# Substitutions in a minibinder against tail completion protein gp17

The target was tail completion protein gp17 from Bacillaceae.

Target sequence: MTKMINIRKDIAAFLKSKHPDVNDKPRVWAEEAPSDAVYPYIVYDFTNSIDNGIMENFVLELDFWDNQTDTTALETLCGTVDEDLHRRTVMITSSLSATFYRENRRQIRDPDKRLRRRQYVYQVRVHGE

Starting binder sequence: NMVILPDPGPILDELARRYSLSKADMRTVVQFLGGYARDPSRAAMAAKQRELGRRSSARARAAIRRLRRHLERLQQ

In silico complex, binder last:
């Protein structure tokens, strides 16, 4: 579990660097966002892992949310994040690395027609200790 | 904190398979990669390769040589 704590910490910091707070209000959330979250915002969630002793594979889900008809800003945010994750290796510590591969991206319709949601799913291959 | 490196493929998985790396071997390879992340100069890579090579298996040393060539190609 020490690996997961370090990976989550670094991913949170990375996302916050791409999408900083506005007026001291966070726009990056773990697992779920509060009902009054400031748009656009990112929700990240790590699920499932498989470990073969040399590599551990995690699944990272990123959900990008906005409430504007014009989705240019939302798509730009997605691209900014994805550009620095897809097929990139991140040194979590000096002896622990994570490499991200986008498995899927999709538009998810919400019952509230004002909301726009994009989901990116990454396989995260972790090596080292 | 987070250092992002270009990796156009699953090089670490390929190295593990190609050289039949043990867990200890893989740790050494990742330590080489960590050194590269801190100082990507060719002189620093050569020094780190020598440092790690003194206490590494033949398989780990071979994997590091291949990883170094890969990283140098990315710098071109």
């Amino acid at each position: 579990m020490t690996k997961m704590i370090n990976i989550r910490k670094d991913i949170a910091a990375f996302l916050k660097s791409k999408h900083p707070d506005v007026n001291d209000k966070p726009r990056v959330w773990a697992e779920e966002a509060p009902s009054d979250a400031v748009y656009p915002y990112i929700v990240y969630d790590f699920t499932n892992s498989i470990d073969n002793g040399i590599m551990e594979n995690f699944v990272l889900e990123l959900d990008f949310w906005d409430n504007q008809t014009d989705t240019t800003a939302l798509e730009t945010l997605c691209g900014t994040v994805d550009e620095d994750l897809h097929r990139r290796t991140v040194m979590i510590t000096s002896s622990l690395s994570a490499t991200f591969y986008r498995e899927n991206r999709r538009q998810i319709r919400d019952p509230d027609k004002r909301l726009r949601r994009r989901q990116y799913v990454y396989q995260v291959r972790v090596h080292g200790e | 904190n987070m250092v992002i490196l270009p990796d156009p493929g699953p090089i670490l998985d390929e190295l593990a398979r190609r050289y039949s790396l043990s867990k200890a071997d893989m740790r050494t390879v990742v330590q080489f990669l960590g050194g590269y992340a801190r100082d990507p100069s060719r002189a620093a890579m050569a020094a780190k390769q020598r440092e790690l090579g003194r206490r590494s298996s033949a398989r780990a040393r071979a994997a590091i040589r291949r990883l170094r060539r890969h990283l140098e190609r990315l710098q071109q």

All structures and binding outcomes were computed, and none was measured.

## Helices 1 and 2

Per the model, S20R+Q31E in the binder probably enhanced recognition of the target. Position 20 made no stable contact before or after, and E31 lay against target S95 as Q31 had. Binder D7 lost its backbone hydrogen bond to target R87, so the contacts did not explain the gain. This mutant became the template, the design on which further substitutions were made.

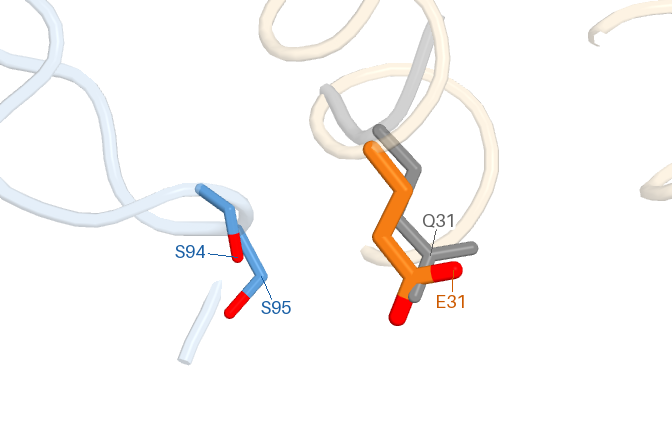
Q31E is shown beside target S94 and S95, with the old side chain gray, the new one orange and target residues blue. Here and below, any dashes link polar atoms that lie close in one sampled model; the discussion ignores those that don't recur across predictions.

With L12T+E31D+A37D in place, the target was predicted to be engaged far worse than by the template. No reliable bound arrangement emerged. The substitutions shortened the side chains resting on target H127 and S95 and put a charge near the nonpolar target M91, any of which could have contributed.

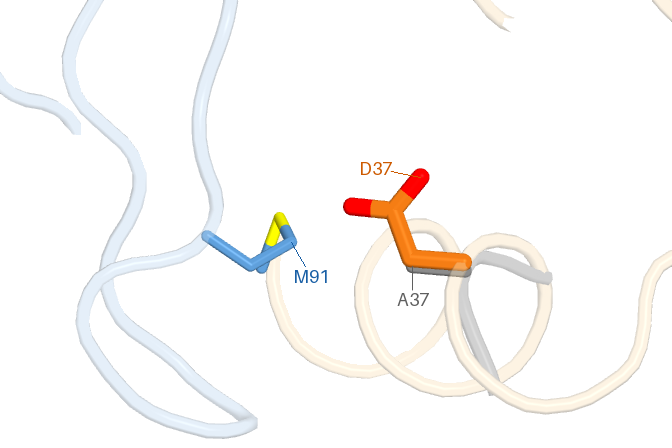
A37D is shown near target M91, overlaid on the template's pose.

Predicted affinity after L12Q+Q49E+R54A stood above that of the template. In helix 1, Q12 kept the leucine's contact with target H127 and added a hydrogen bond to target S97, which a hydrocarbon side chain cannot form. Positions 49 and 54, in helix 3, had no lasting target contact. Binder D7 regained its backbone bond to target R87, while binder I4 lost contact with target F14. The new bond to S97 was a plausible but unisolated cause, and all three substitutions were carried forward.

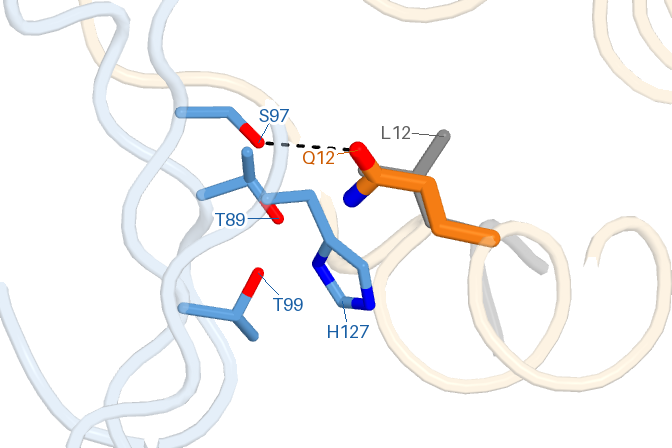
L12Q is shown with target T89, S97, T99 and H127.

## The N-terminal loop and adjoining helices

L5N+P6L+L21I rendered the binder far less potent in predicted binding, and it could not be placed with confidence. In the template, L5 had lain against target T89 and shared a backbone hydrogen bond with it, whereas P6 only grazed target R87 and R88, and L21 target I54. Losing the nonpolar L5 side chain may have loosened the loop, although the other substitutions could not be excluded.

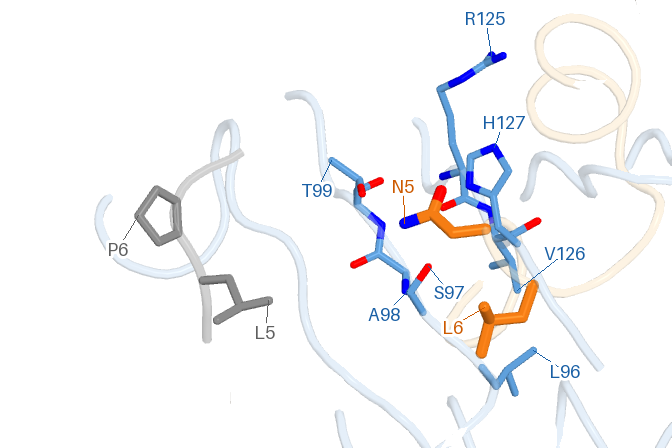
L5N+P6L is overlaid on the template's pose, with target residues including S97, T99, R125 and H127.

According to the model, P6G+E31R probably impaired recognition of the target. G6 remained at the margin of target R87, and R31 still met target S95. However, binder L5 no longer rested on target T89, and binder D7 lost its backbone bond to target R87. This suggested a less well seated loop, but the effects of the flexible glycine and the charge reversal were not separated.

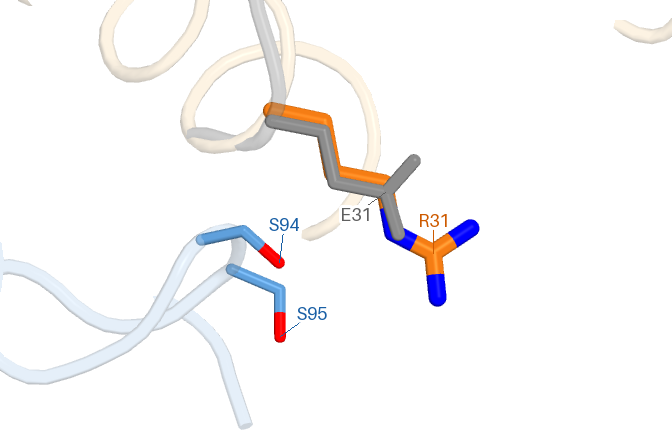
E31R is shown beside target S94 and S95.

With P6M+Q12N in place, modelled engagement was far worse than with the template. M6 gained a backbone hydrogen bond to target T89, and N12 kept the contacts with target S97 and H127. Other hydrogen bonds appeared, but binder M2 lost target V90, and binder I4 lost target D84 and R88. The lost N-terminal packing may have outweighed the added bonds.

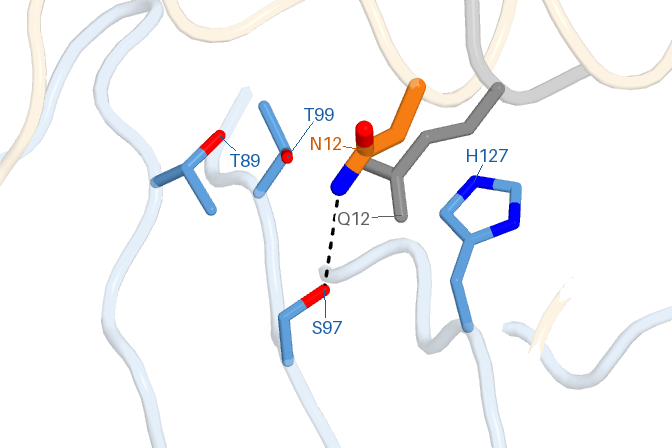
Q12N is shown with target T89, S97, T99 and H127.

Computed affinity after Q12V+D13K fell far below that of the template, with no dependable pose. Valine could not supply the side-chain hydrogen bond that Q12 made to target S97. D13 had formed a salt bridge with target R125 and a hydrogen bond to target H127, so lysine would have brought like charges together. Either change could have dislodged helix 1.

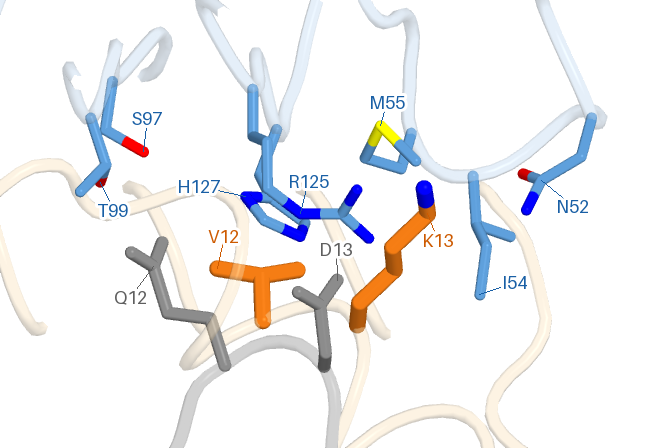
Q12V+D13K is overlaid on the template's pose, with target residues including S97, R125 and H127.

A37W rendered the binder far less potent at binding the target in the prediction. In helix 2, A37 had just reached target M91, whereas W37 found no stable contact. Binder V3 and L5 lost their backbone bonds to target M91 and T89, and binder K23 formed a salt bridge with target D51 while approaching the like-charged target K3. These distant changes suggested that the bulky ring shifted the whole binder.

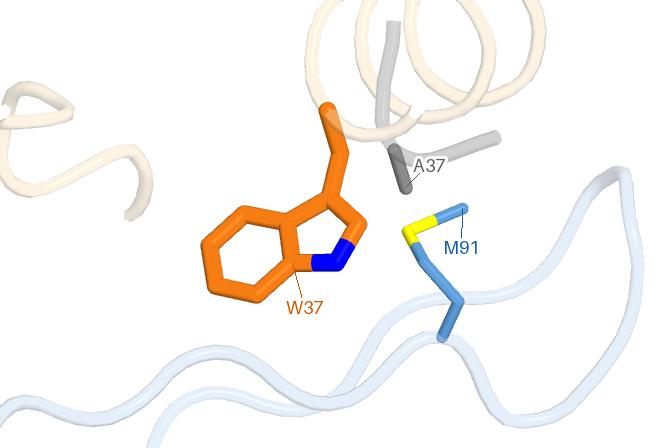
A37W is shown with target M91.

Per the model, P8L probably enhanced recognition of the target by a large margin. Like the proline, L8 rested on target T89, but it also hydrogen-bonded to that residue through its backbone. Binder P6 gained a backbone bond to the same threonine, while binder V3 lost its bond to target M91. Proline lacks a backbone NH and restricts the chain, so its replacement plausibly let the loop settle around T89. This mutant became the template.

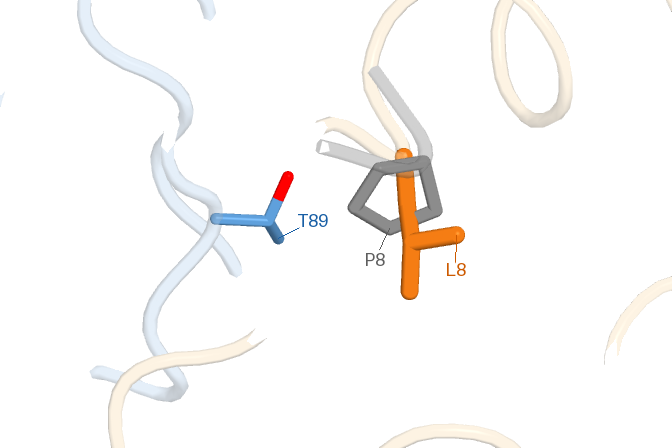
P8L is shown with target T89.

With I4V+Q12R+R27S in place, the target was expected to be engaged far worse than by the template, and no reliable complex was obtained. I4 had lain against target D84 and R88, and R27 against target S95 and E129, and both were replaced by shorter residues. R12 introduced a long, positive side chain near target S97 and H127. Lost packing and a poor fit at position 12 were both possible causes.

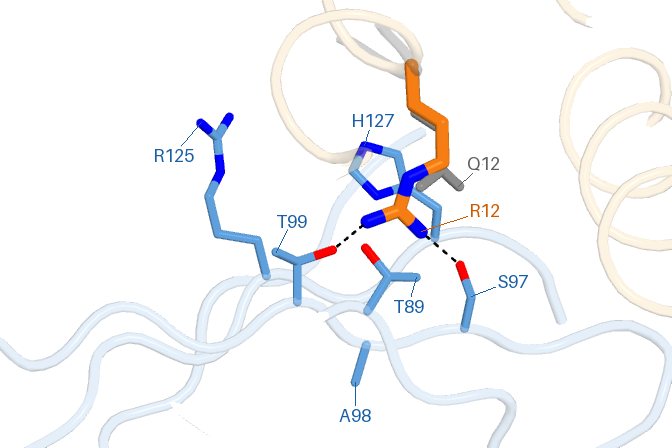
Q12R is shown with target residues including S97, R125 and H127.

## The edge of helix 2

Predicted affinity after S22T+E31I stood about level with that of the template. Loop position 22 still only brushed target I54, and I31 lay against target S95 as the glutamate had, suggesting that this contact did not require a negative charge. Neither substitution was retained.

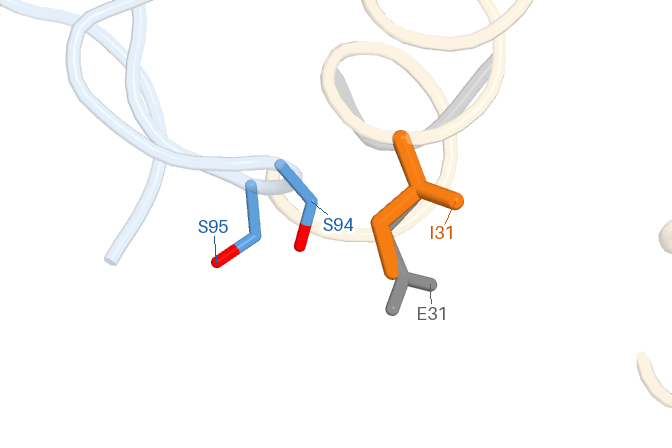
E31I is shown beside target S94 and S95.

L8P+Q12L+G34S rendered the binder far less potent in modelled binding. S34 made fuller contact with target S94 than the glycine had, and several starting contacts with target M91 and Y101 returned. However, binder positions 6 and 8 lost their backbone bonds to target T89, and position 12 lost its bond to target S97. Given the earlier effect of P8L alone, the restored proline probably explained much of the decline.

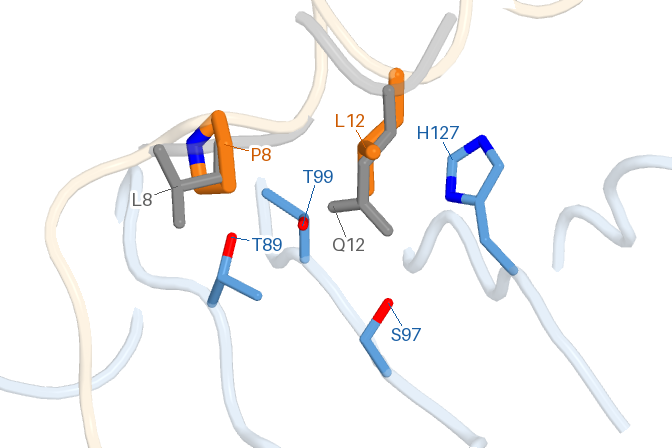
L8P+Q12L is shown with target T89, S97, T99 and H127.

## The loop backbone and the helical face

In the model, P6G probably left recognition of the target intact. G6 kept a backbone hydrogen bond to target T89 and also paired with that residue's backbone. Binder I4 gained contact with target V90, and binder R27 a salt bridge with target E129. Greater flexibility may have offset these gains. The proline appeared dispensable with L8 present, but the template was unchanged.

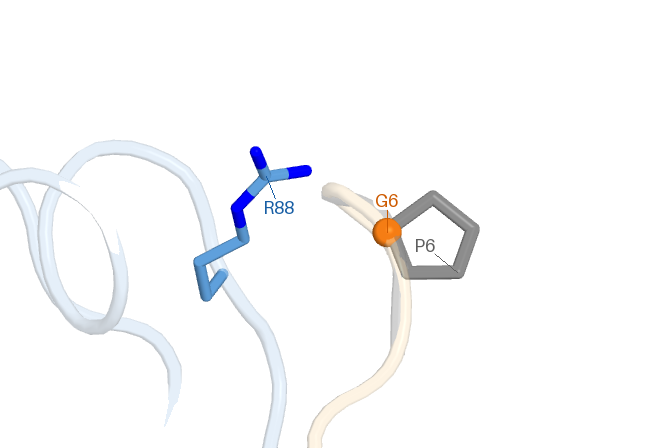
P6G is shown with target R88.

With V3A+L8D+V30A in place, predicted engagement was far worse than with the template, and the binder's position was uncertain. V3 had been peripheral, but L8 had rested on target T89, and V30 had sat among target S95, L96, H127 and G128. A charge at position 8 or a gap left by A30 could each have been costly.

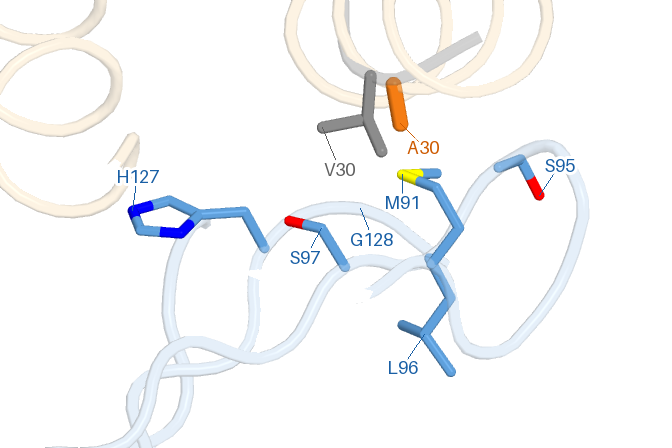
V30A is overlaid on the template's pose, with target residues including S95, L96, H127 and G128.

Computed affinity after A24G+V30I remained about level with that of the template. Position 24 stayed at the fringe of target E129, and I30 met the same target residues as V30. The site apparently had room for a slightly larger branched side chain. The pair was not carried forward.

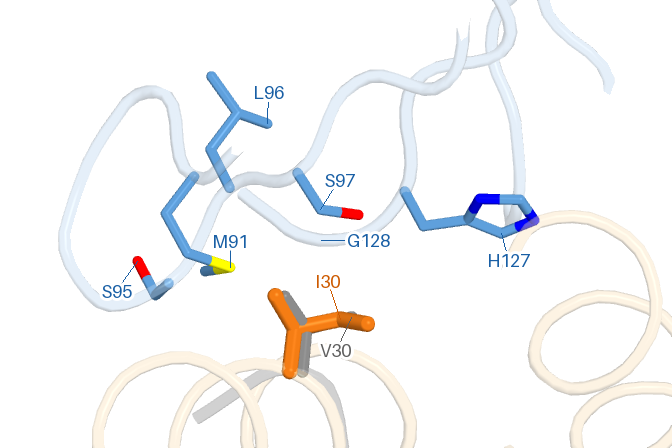
V30I is shown with target residues including S95, L96, H127 and G128.

Q12H rendered the binder neither appreciably more nor less potent in predicted binding. H12 preserved both the hydrogen bond to target S97 and the contact with target H127, consistent with its polar ring standing in for the glutamine amide. The template kept Q12.

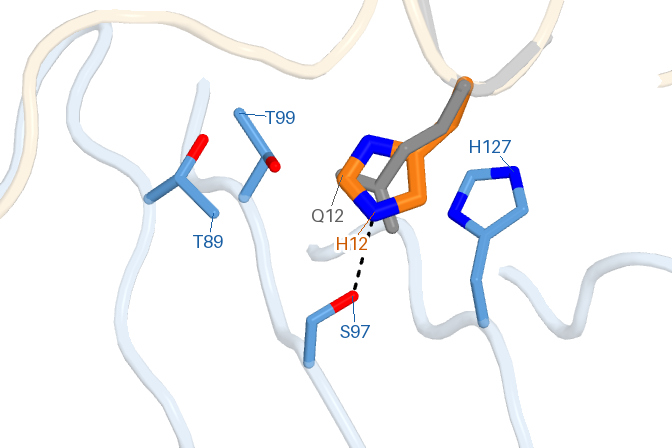
Q12H is shown with target T89, S97, T99 and H127.

Per the model, I4R+D7Q+L33I probably impaired recognition of the target severely. R4 formed a salt bridge with target D84 but came close to the positive target K18. Q7 kept the backbone bond to target R87 but lost the aspartate's salt bridge to it and the hydrogen bond to target Y101. I33 still met target M91. The altered charges in the loop were the likelier cause, although neither was tested alone.

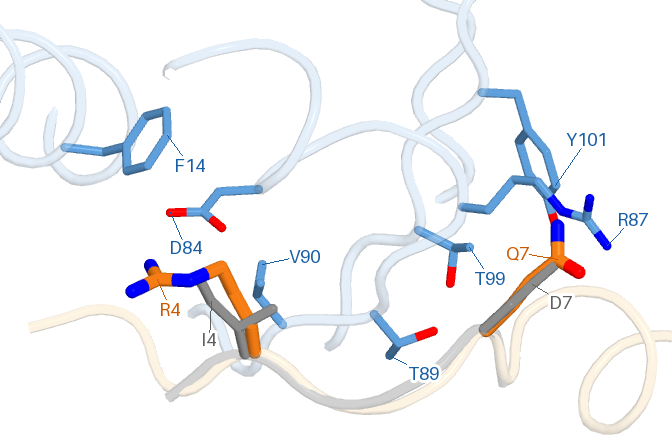
I4R+D7Q is shown with target residues including D84, R87, V90 and Y101.

## The whole interface

The best design carried P8L+L12Q+S20R+Q31E+Q49E+R54A and was predicted to bind far better than the starting binder.

Final binder sequence: NMVILPDLGPIQDELARRYRLSKADMRTVVEFLGGYARDPSRAAMAAKERELGARSSARARAAIRRLRRHLERLQQ

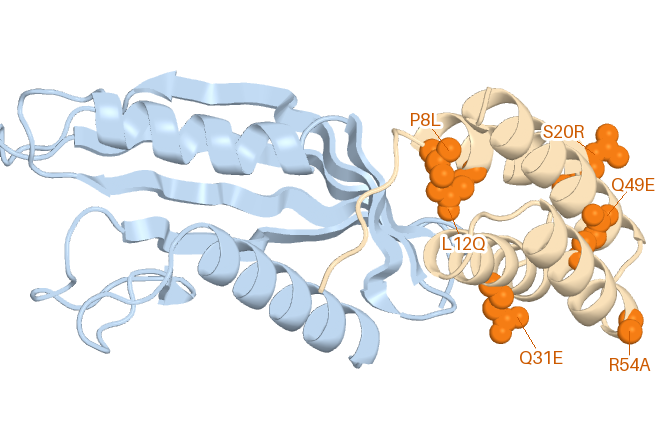
The final complex is shown with the target pale blue, the binder pale orange and the side chains that differ from the start as orange spheres.

The predictions favored an N-terminal loop hydrogen-bonded through its backbone to target R87 and T89. Leucine in place of proline at binder position 8 was the only gain traced to a single substitution. The best design also kept nonpolar M2, I4 and L5 against the target, and an acidic D7 facing target R87 and Y101.

In helix 1, the predictions favored glutamine or histidine at position 12, reaching target S97 and H127, and aspartate at 13, opposite target R125. In helix 2, they favored valine or isoleucine at 30 and alanine over tryptophan at 37, with nonpolar M26 and L33 resting on target I54 and M91, respectively. Position 31 accepted either glutamate or isoleucine.

The clearest features to avoid were proline at 8 and a bulky ring at 37. Positive charge at 4, 12 or 13, loss of the charge at 7, aspartate at 8, asparagine at 5 and alanine at 30 also accompanied large predicted losses, although only in combination with other substitutions.